# Mutating a nanobody against a glutaredoxin family protein

Target, a glutaredoxin family protein from Actinomycetes: MGNVSATQKTPVVTLMTRAGCPSCATAQTALEAILADYGLTLQVHDVDQLAGDGDPQPRAEYGDRVPVILLDGAEHGYWEVDEDRLRADLHARR

Starting nanobody: QVQLVESGGGLVQAGGSLRLSCAASGFTFSTYDPHWYRQAPGKEREWVAAIKSSNGSTHYADSVKGRFTISRDNAKNTVYLQMNSLKPEDTAVYYCNVVRYGILSPAEDYWGQGTQVTVSS

Co-folded model of the target and the binder:
Amino acid sequence: MGNVSATQKTPVVTLMTRAGCPSCATAQTALEAILADYGLTLQVHDVDQLAGDGDPQPRAEYGDRVPVILLDGAEHGYWEVDEDRLRADLHARR
Amino acid sequence: QVQLVESGGGLVQAGGSLRLSCAASGFTFSTYDPHWYRQAPGKEREWVAAIKSSNGSTHYADSVKGRFTISRDNAKNTVYLQMNSLKPEDTAVYYCNVVRYGILSPAEDYWGQGTQVTVSS
Repeated sequence: MGNVSATQKTPVVTLMTRAGCPSCATAQTALEAILADYGLTLQVHDVDQLAGDGDPQPRAEYGDRVPVILLDGAEHGYWEVDEDRLRADLHARR
Repeated sequence: QVQLVESGGGLVQAGGSLRLSCAASGFTFSTYDPHWYRQAPGKEREWVAAIKSSNGSTHYADSVKGRFTISRDNAKNTVYLQMNSLKPEDTAVYYCNVVRYGILSPAEDYWGQGTQVTVSS
């Protein structure tokens, strides 16, 4: 068990979102479809709910420019899903 | 070798207008998404506006929607921020930023040095 793929953990894709955001809903649908091909579940975080739960930092960072997509905690893109690039990155992590 | 240079800042009365420019050199400007940020003294940096290079769409912070317009001219390697109906709350140093996301890499980004906008009441 020494190859890079064997030591990597399951990638985590996160969508930062807020209510009343049609582009967020579009991005969520696209991400769920892509992630289904990899057996992955999209993590969805509402920035206003997080702030109300005592974690305001995501709202400060992302709230005015949602939807924001993270891969393993690093910003991967925003607004529209770049499907080809996301699939390439997920494939490389398998 | 890589430069982003903002210009067009200054002092303006509330209700007035300014147009900021950010001239780029030393890289392939057209493949990056330009952003404007601003920072008032003692406050955190605030995102203002951006253009998505893949489809040309524009997006704005709620605080500036309807008043500011971001645009770009790839022939001049320049991004603009047209700022109308200015308020004292818009007083800040405005920064140009460009970003591009690569496969398996952290985002590539560059920042300008900033230009001061002061809106008097």

Residues are numbered sequentially along each chain, not by an antibody scheme. All structures and effects on binding were computed, and nothing was measured at the bench.

The target site comprised a strand from E75 to Y78, loop residues D64, R65, W79 and E80, and a helix carrying R85, A88 and D89. The nanobody's CDR1 faced Y78, CDR2 faced W79, and CDR3 reached across strand and helix. Framework residue W47 lay against target D64, R65 and W79. Each round mutated the template, meaning the best design so far, and was judged against it.

## Round 1: G102W

Binder G102, in CDR3, only grazed target R85. Once G102W was made, the predicted interaction stayed about the same, and the template was retained. The tryptophan brushed R85 and D89, so its large ring apparently found little to settle against.

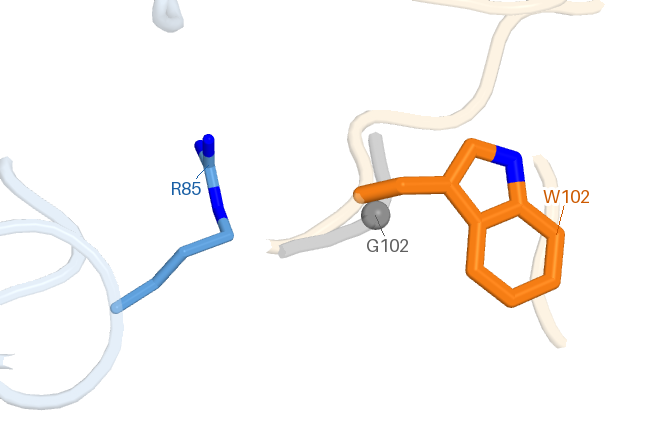
G102W near target R85, with the old side chain in gray, the new one in orange and target residues in blue. Here and below, any dashes link polar atoms that lie close in one sampled model; some don't hold up in repeat predictions, and the text doesn't count them.

## Round 2: S57P

Binder S57, in CDR2, made slight contact with target W79. Against the target, the S57P form was predicted to perform worse than the template and was dropped. It could not be placed reliably. Proline restricts the backbone and lacks an amide hydrogen, which may have disturbed CDR2.

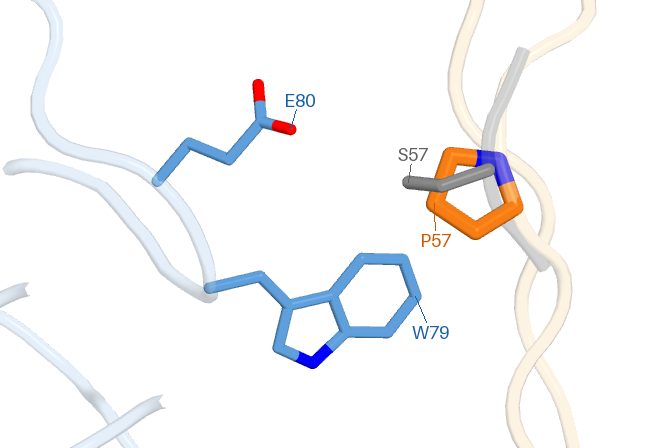
S57P beside target W79 and E80.

## Round 3: G102L

This mutation again replaced the binder glycine that skimmed target R85. If I had to sum up the prediction for G102L in a word, it would be better, and it became the template. Leucine touched R85 and D89 as lightly as tryptophan had, so the contacts did not explain the gain.

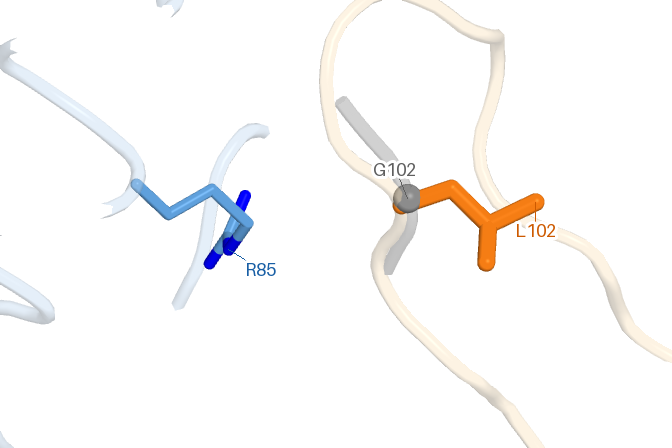
G102L near target R85.

## Round 4: Y101D

Binder Y101, in CDR3, lay along target E75, H76, G77 and Y78, touched R85, and hydrogen-bonded to E75. Grafting Y101D onto the template greatly loosened its predicted grip, and it was discarded. No dependable binding mode emerged. Aspartate probably gave up the ring's broad contact while bringing negative charge near E75.

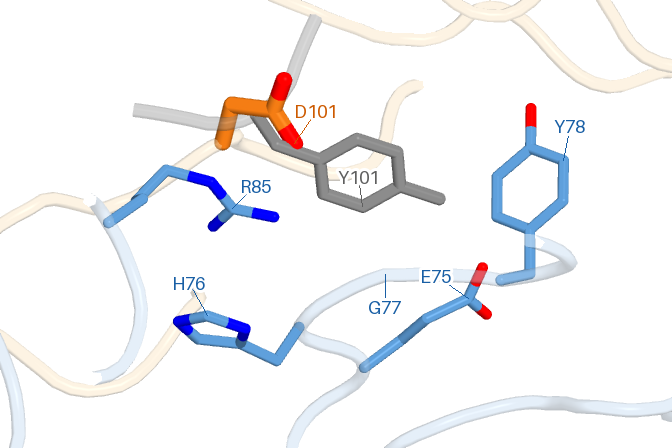
Y101D with target E75 through Y78 and R85.

## Round 5: L104Y

Binder L104, in CDR3, rested against target D89 and hydrogen-bonded to it through the backbone. With L104Y, predicted binding stayed put, as did the template. Tyrosine kept the bond and lay against target A88 and A92, which suggested that side-chain contact here counted for little.

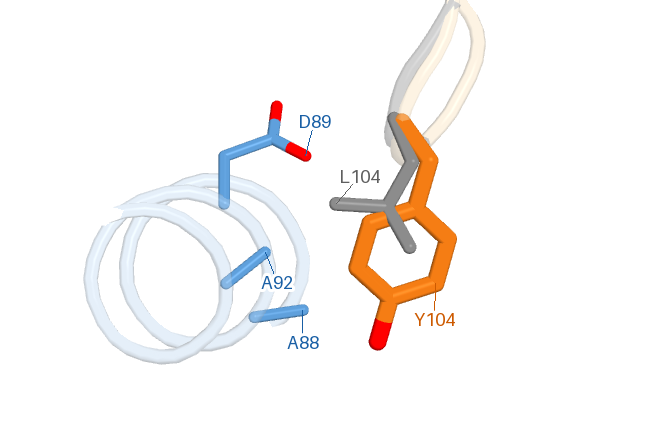
L104Y with target A88, D89 and A92.

## Round 6: A50V

Binder A50, in CDR2, sat against target W79. A50V appeared detrimental to predicted binding and was set aside. Its placement was uncertain, but a branched side chain may have crowded a spot that suited a single methyl group.

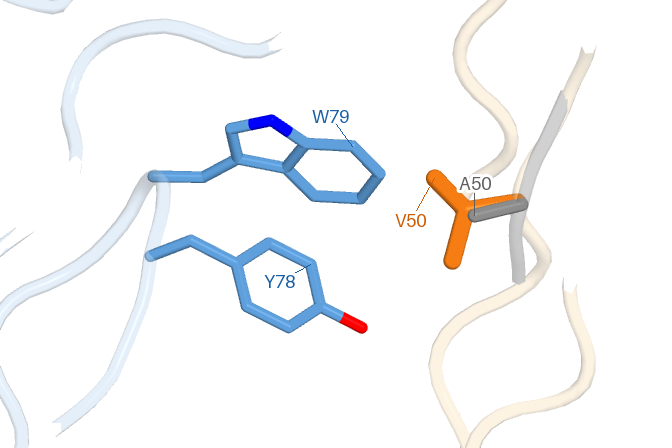
A50V laid onto the earlier design's pose, with target Y78 and W79.

## Round 7: D33F

Binder D33, in CDR1, touched target Y78 and hydrogen-bonded to it. Once D33F was made, the modelled interaction was severely undermined, and the template stood. No trustworthy complex was obtained. Phenylalanine could not supply that hydrogen bond and was probably too bulky as well.

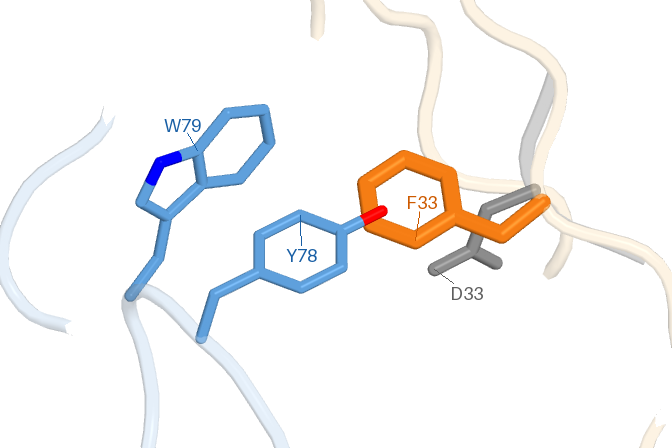
D33F laid onto the earlier design's pose, with target Y78 and W79.

## Round 8: L104G+S105R

Binder L104 met target D89 through side chain and backbone, while its neighbor S105 had no lasting target contact. The L104G+S105R form was predicted to perform better and became the template.

G104 kept the backbone bond, and R105 formed no persistent contact. Binder I103 gained contact with target A88, although binder D62 also came near the like-charged target D64. Glycine may have let the loop settle against the helix, or arginine may have complemented the site's acidic residues from a distance. Neither was tested alone.

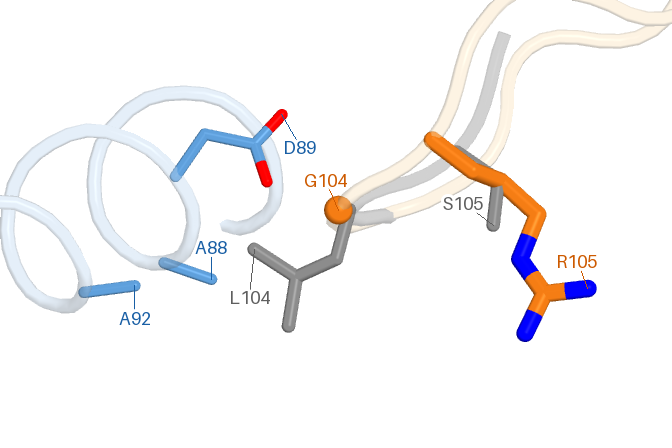
L104G+S105R with target A88, D89 and A92.

## Round 9: D33M+K52L

Binder D33 hydrogen-bonded to target Y78. Binder K52, in CDR2, lay against Y78 and W79 and, in this template, hydrogen-bonded to the Y78 backbone. In brief, the prediction for D33M+K52L was far worse, and the pair was rejected. The variant had no reliable placement. Two polar groups around Y78 had gone at once, so their shares of the loss could not be separated.

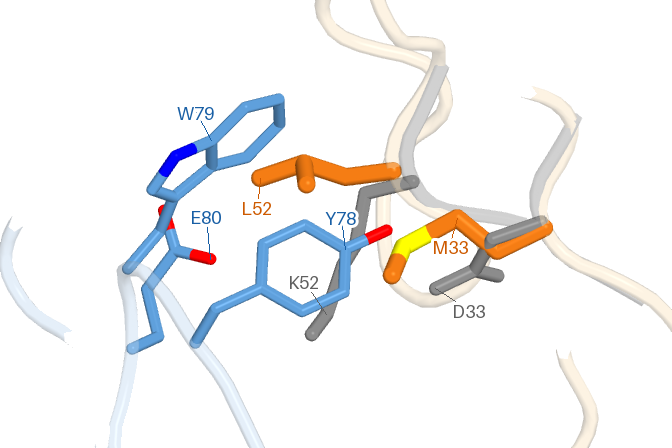
D33M+K52L laid onto the earlier design's pose, with target Y78, W79 and E80.

## Round 10: H59F

Binder H59, in CDR2, leaned on target W79. Grafting H59F onto the template sharply weakened its predicted hold, so histidine stayed. The complex could not be modelled with confidence. Although phenylalanine is also aromatic, the position may have needed histidine's smaller size or polar nitrogens.

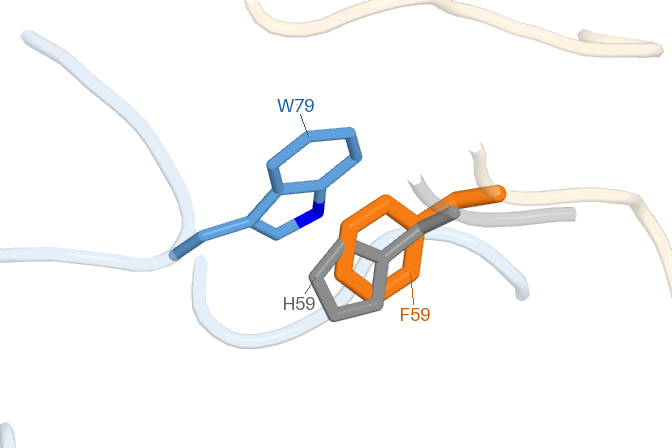
H59F beside target W79.

## Round 11: K52M

Binder K52 touched target Y78 and W79 and bonded to the Y78 backbone. With K52M, predicted binding went down steeply, and the mutation was dropped. Methionine still touched W79 but lost both interactions with Y78. Since it resembles lysine in shape, the charged tip probably mattered, perhaps also because target E80 was nearby.

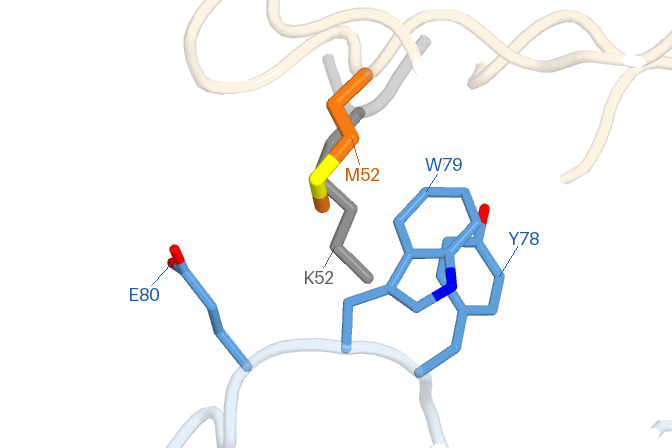
K52M with target Y78, W79 and E80.

## Round 12: I103E

Binder I103, in CDR3, rested on target R85 and A88. I103E appeared harmful to predicted binding and was not kept. Glutamate touched the same two residues but formed no salt bridge with R85, and the loss came even though binder D62 left the vicinity of target D64. A nonpolar side chain probably suited this patch better than an acid close to target D89.

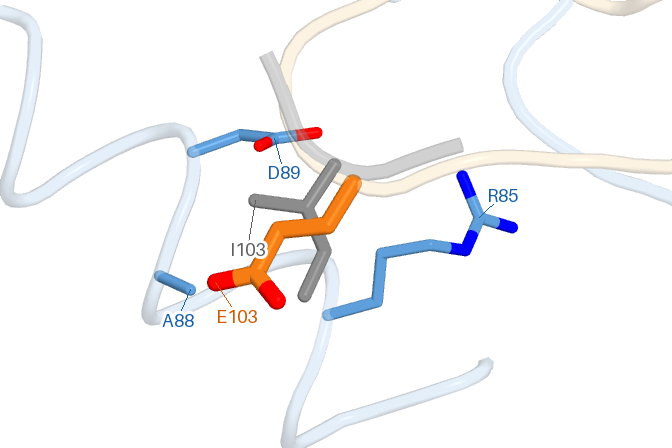
I103E with target R85, A88 and D89.

## Round 13: Y101F

Binder Y101 covered the target strand and R85, and hydrogen-bonded to E75. Once Y101F was made, the predicted interaction was strengthened, and this design became the template.

Phenylalanine touched the same residues without the bond to E75, and binder K52 also lost its bond to the Y78 backbone. The ring therefore seemed to be the useful part. A hydroxyl must shed water on binding, and its hydrogen bond may not have repaid that cost.

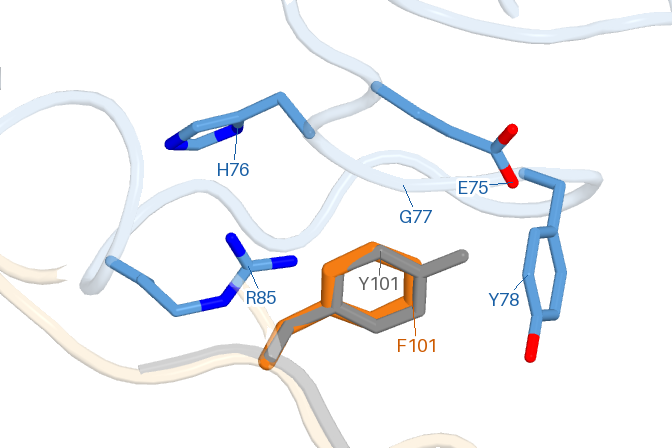
Y101F with target E75 through Y78 and R85.

## Round 14: D33E

Binder D33 still touched and hydrogen-bonded to target Y78. The D33E form was predicted to perform far worse than the template and was discarded. It yielded no credible pose. Glutamate kept the charge but added a methylene group, so this result, together with D33F, suggested a need for aspartate's short reach.

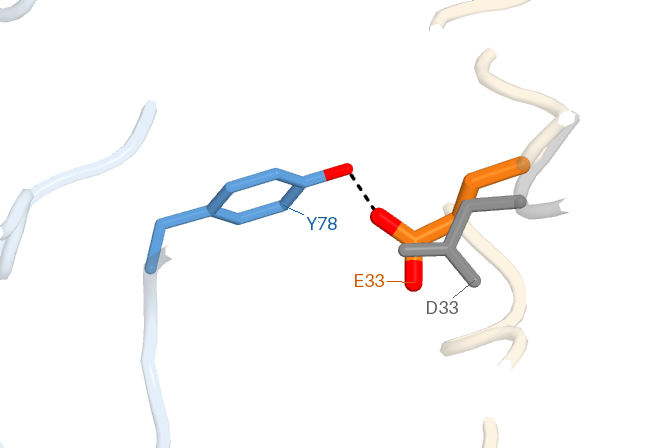
D33E beside target Y78.

## Round 15: S57R+L102G

Binder S57 now had no consistent target contact, and L102 grazed target R85 and D89. The one-word prediction for S57R+L102G was worse, and the template was unchanged.

R57 touched target W79 and formed a salt bridge with E80, G102 still skimmed R85 and D89, and binder K52 regained its bond to the Y78 backbone. New contacts thus did not guarantee improvement. Undoing the gain of round 3 may have outweighed them, but the effect of S57R alone remained unknown.

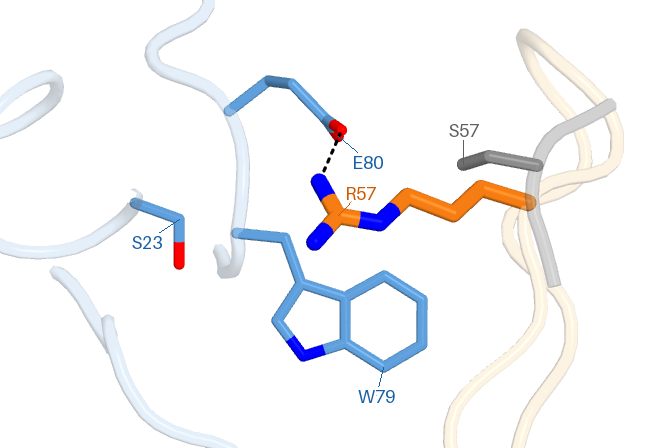
S57R with target S23, W79 and E80.

## Round 16: F101A

Binder F101 spanned target E75 through Y78 and R85. Grafting F101A onto the template greatly loosened its modelled grip, so phenylalanine stayed. The variant could not be positioned reliably. Like aspartate, alanine removed the ring, and because it added no charge, the missing surface was the likely cause.

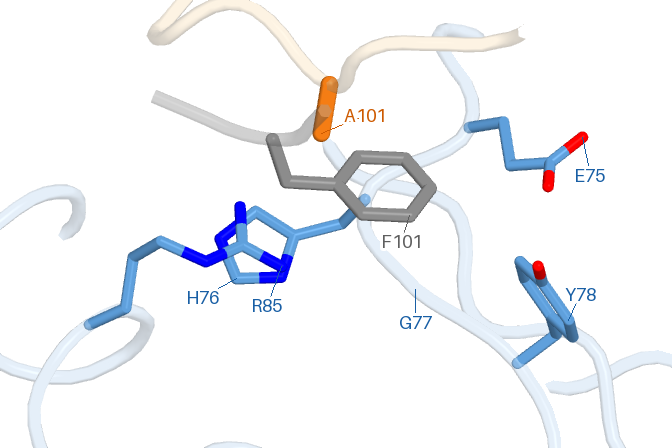
F101A with target E75 through Y78 and R85.

## Round 17: K52Y

Binder K52 lay against target Y78 and W79, now without the backbone bond. With K52Y, predicted binding fell a long way, and the mutation was rejected. No dependable pose was found. As with methionine, the lost positive charge may have been responsible, and the rigid ring may also have crowded the site.

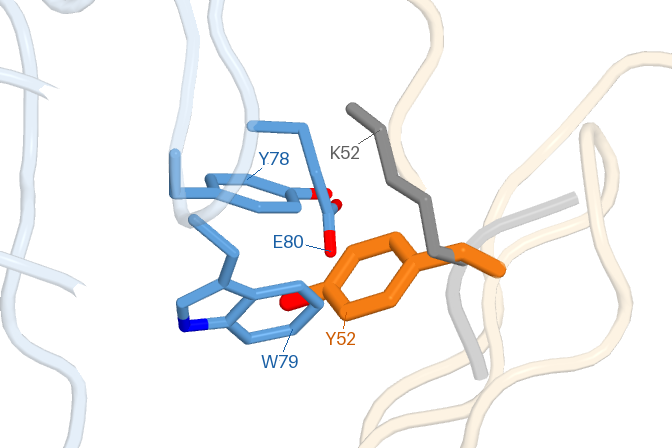
K52Y laid onto the earlier design's pose, with target Y78, W79 and E80.

## The resulting design

The best design, from round 13, carried Y101F+G102L+L104G+S105R, all in CDR3. It was predicted to bind far better than the starting nanobody, with a confidently modelled interface.

Final sequence: QVQLVESGGGLVQAGGSLRLSCAASGFTFSTYDPHWYRQAPGKEREWVAAIKSSNGSTHYADSVKGRFTISRDNAKNTVYLQMNSLKPEDTAVYYCNVVRFLIGRPAEDYWGQGTQVTVSS

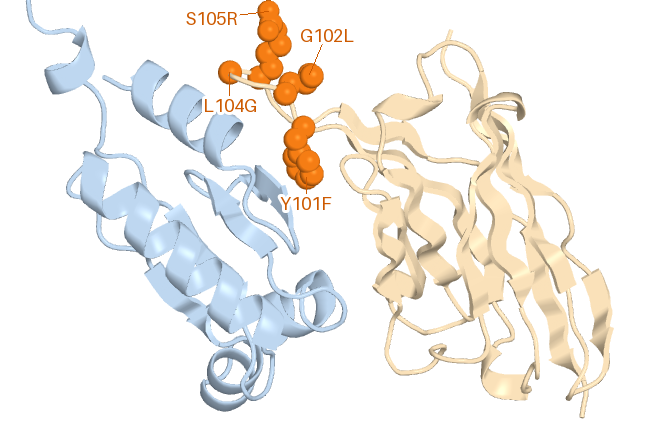
The whole final complex, with the target pale blue, the binder pale orange and side chains that differ from the start as orange spheres.

## What this target wanted from a binder

The predictions favored a close fit around target Y78 and W79, with a short acid at binder position 33, a small side chain at 50, lysine at 52 and histidine at 59. Binder H35 also hydrogen-bonded to Y78, and W47 and A61 met target D64, but these were never varied.

Over the target strand, the predictions favored an aromatic ring at binder 101, with phenylalanine ahead of tyrosine. At the helix, they favored leucine at 102 and nonpolar isoleucine at 103. Position 104 kept its backbone bond to target D89 with every residue tried, and the preferred glycine was tested only alongside R105.

The predictions argued against removing the ring at 101, placing acids at 101 or 103, or putting proline at 57. They also warned against added bulk at 33 or 50, uncharged replacements at 52, and even the seemingly conservative D33E and H59F.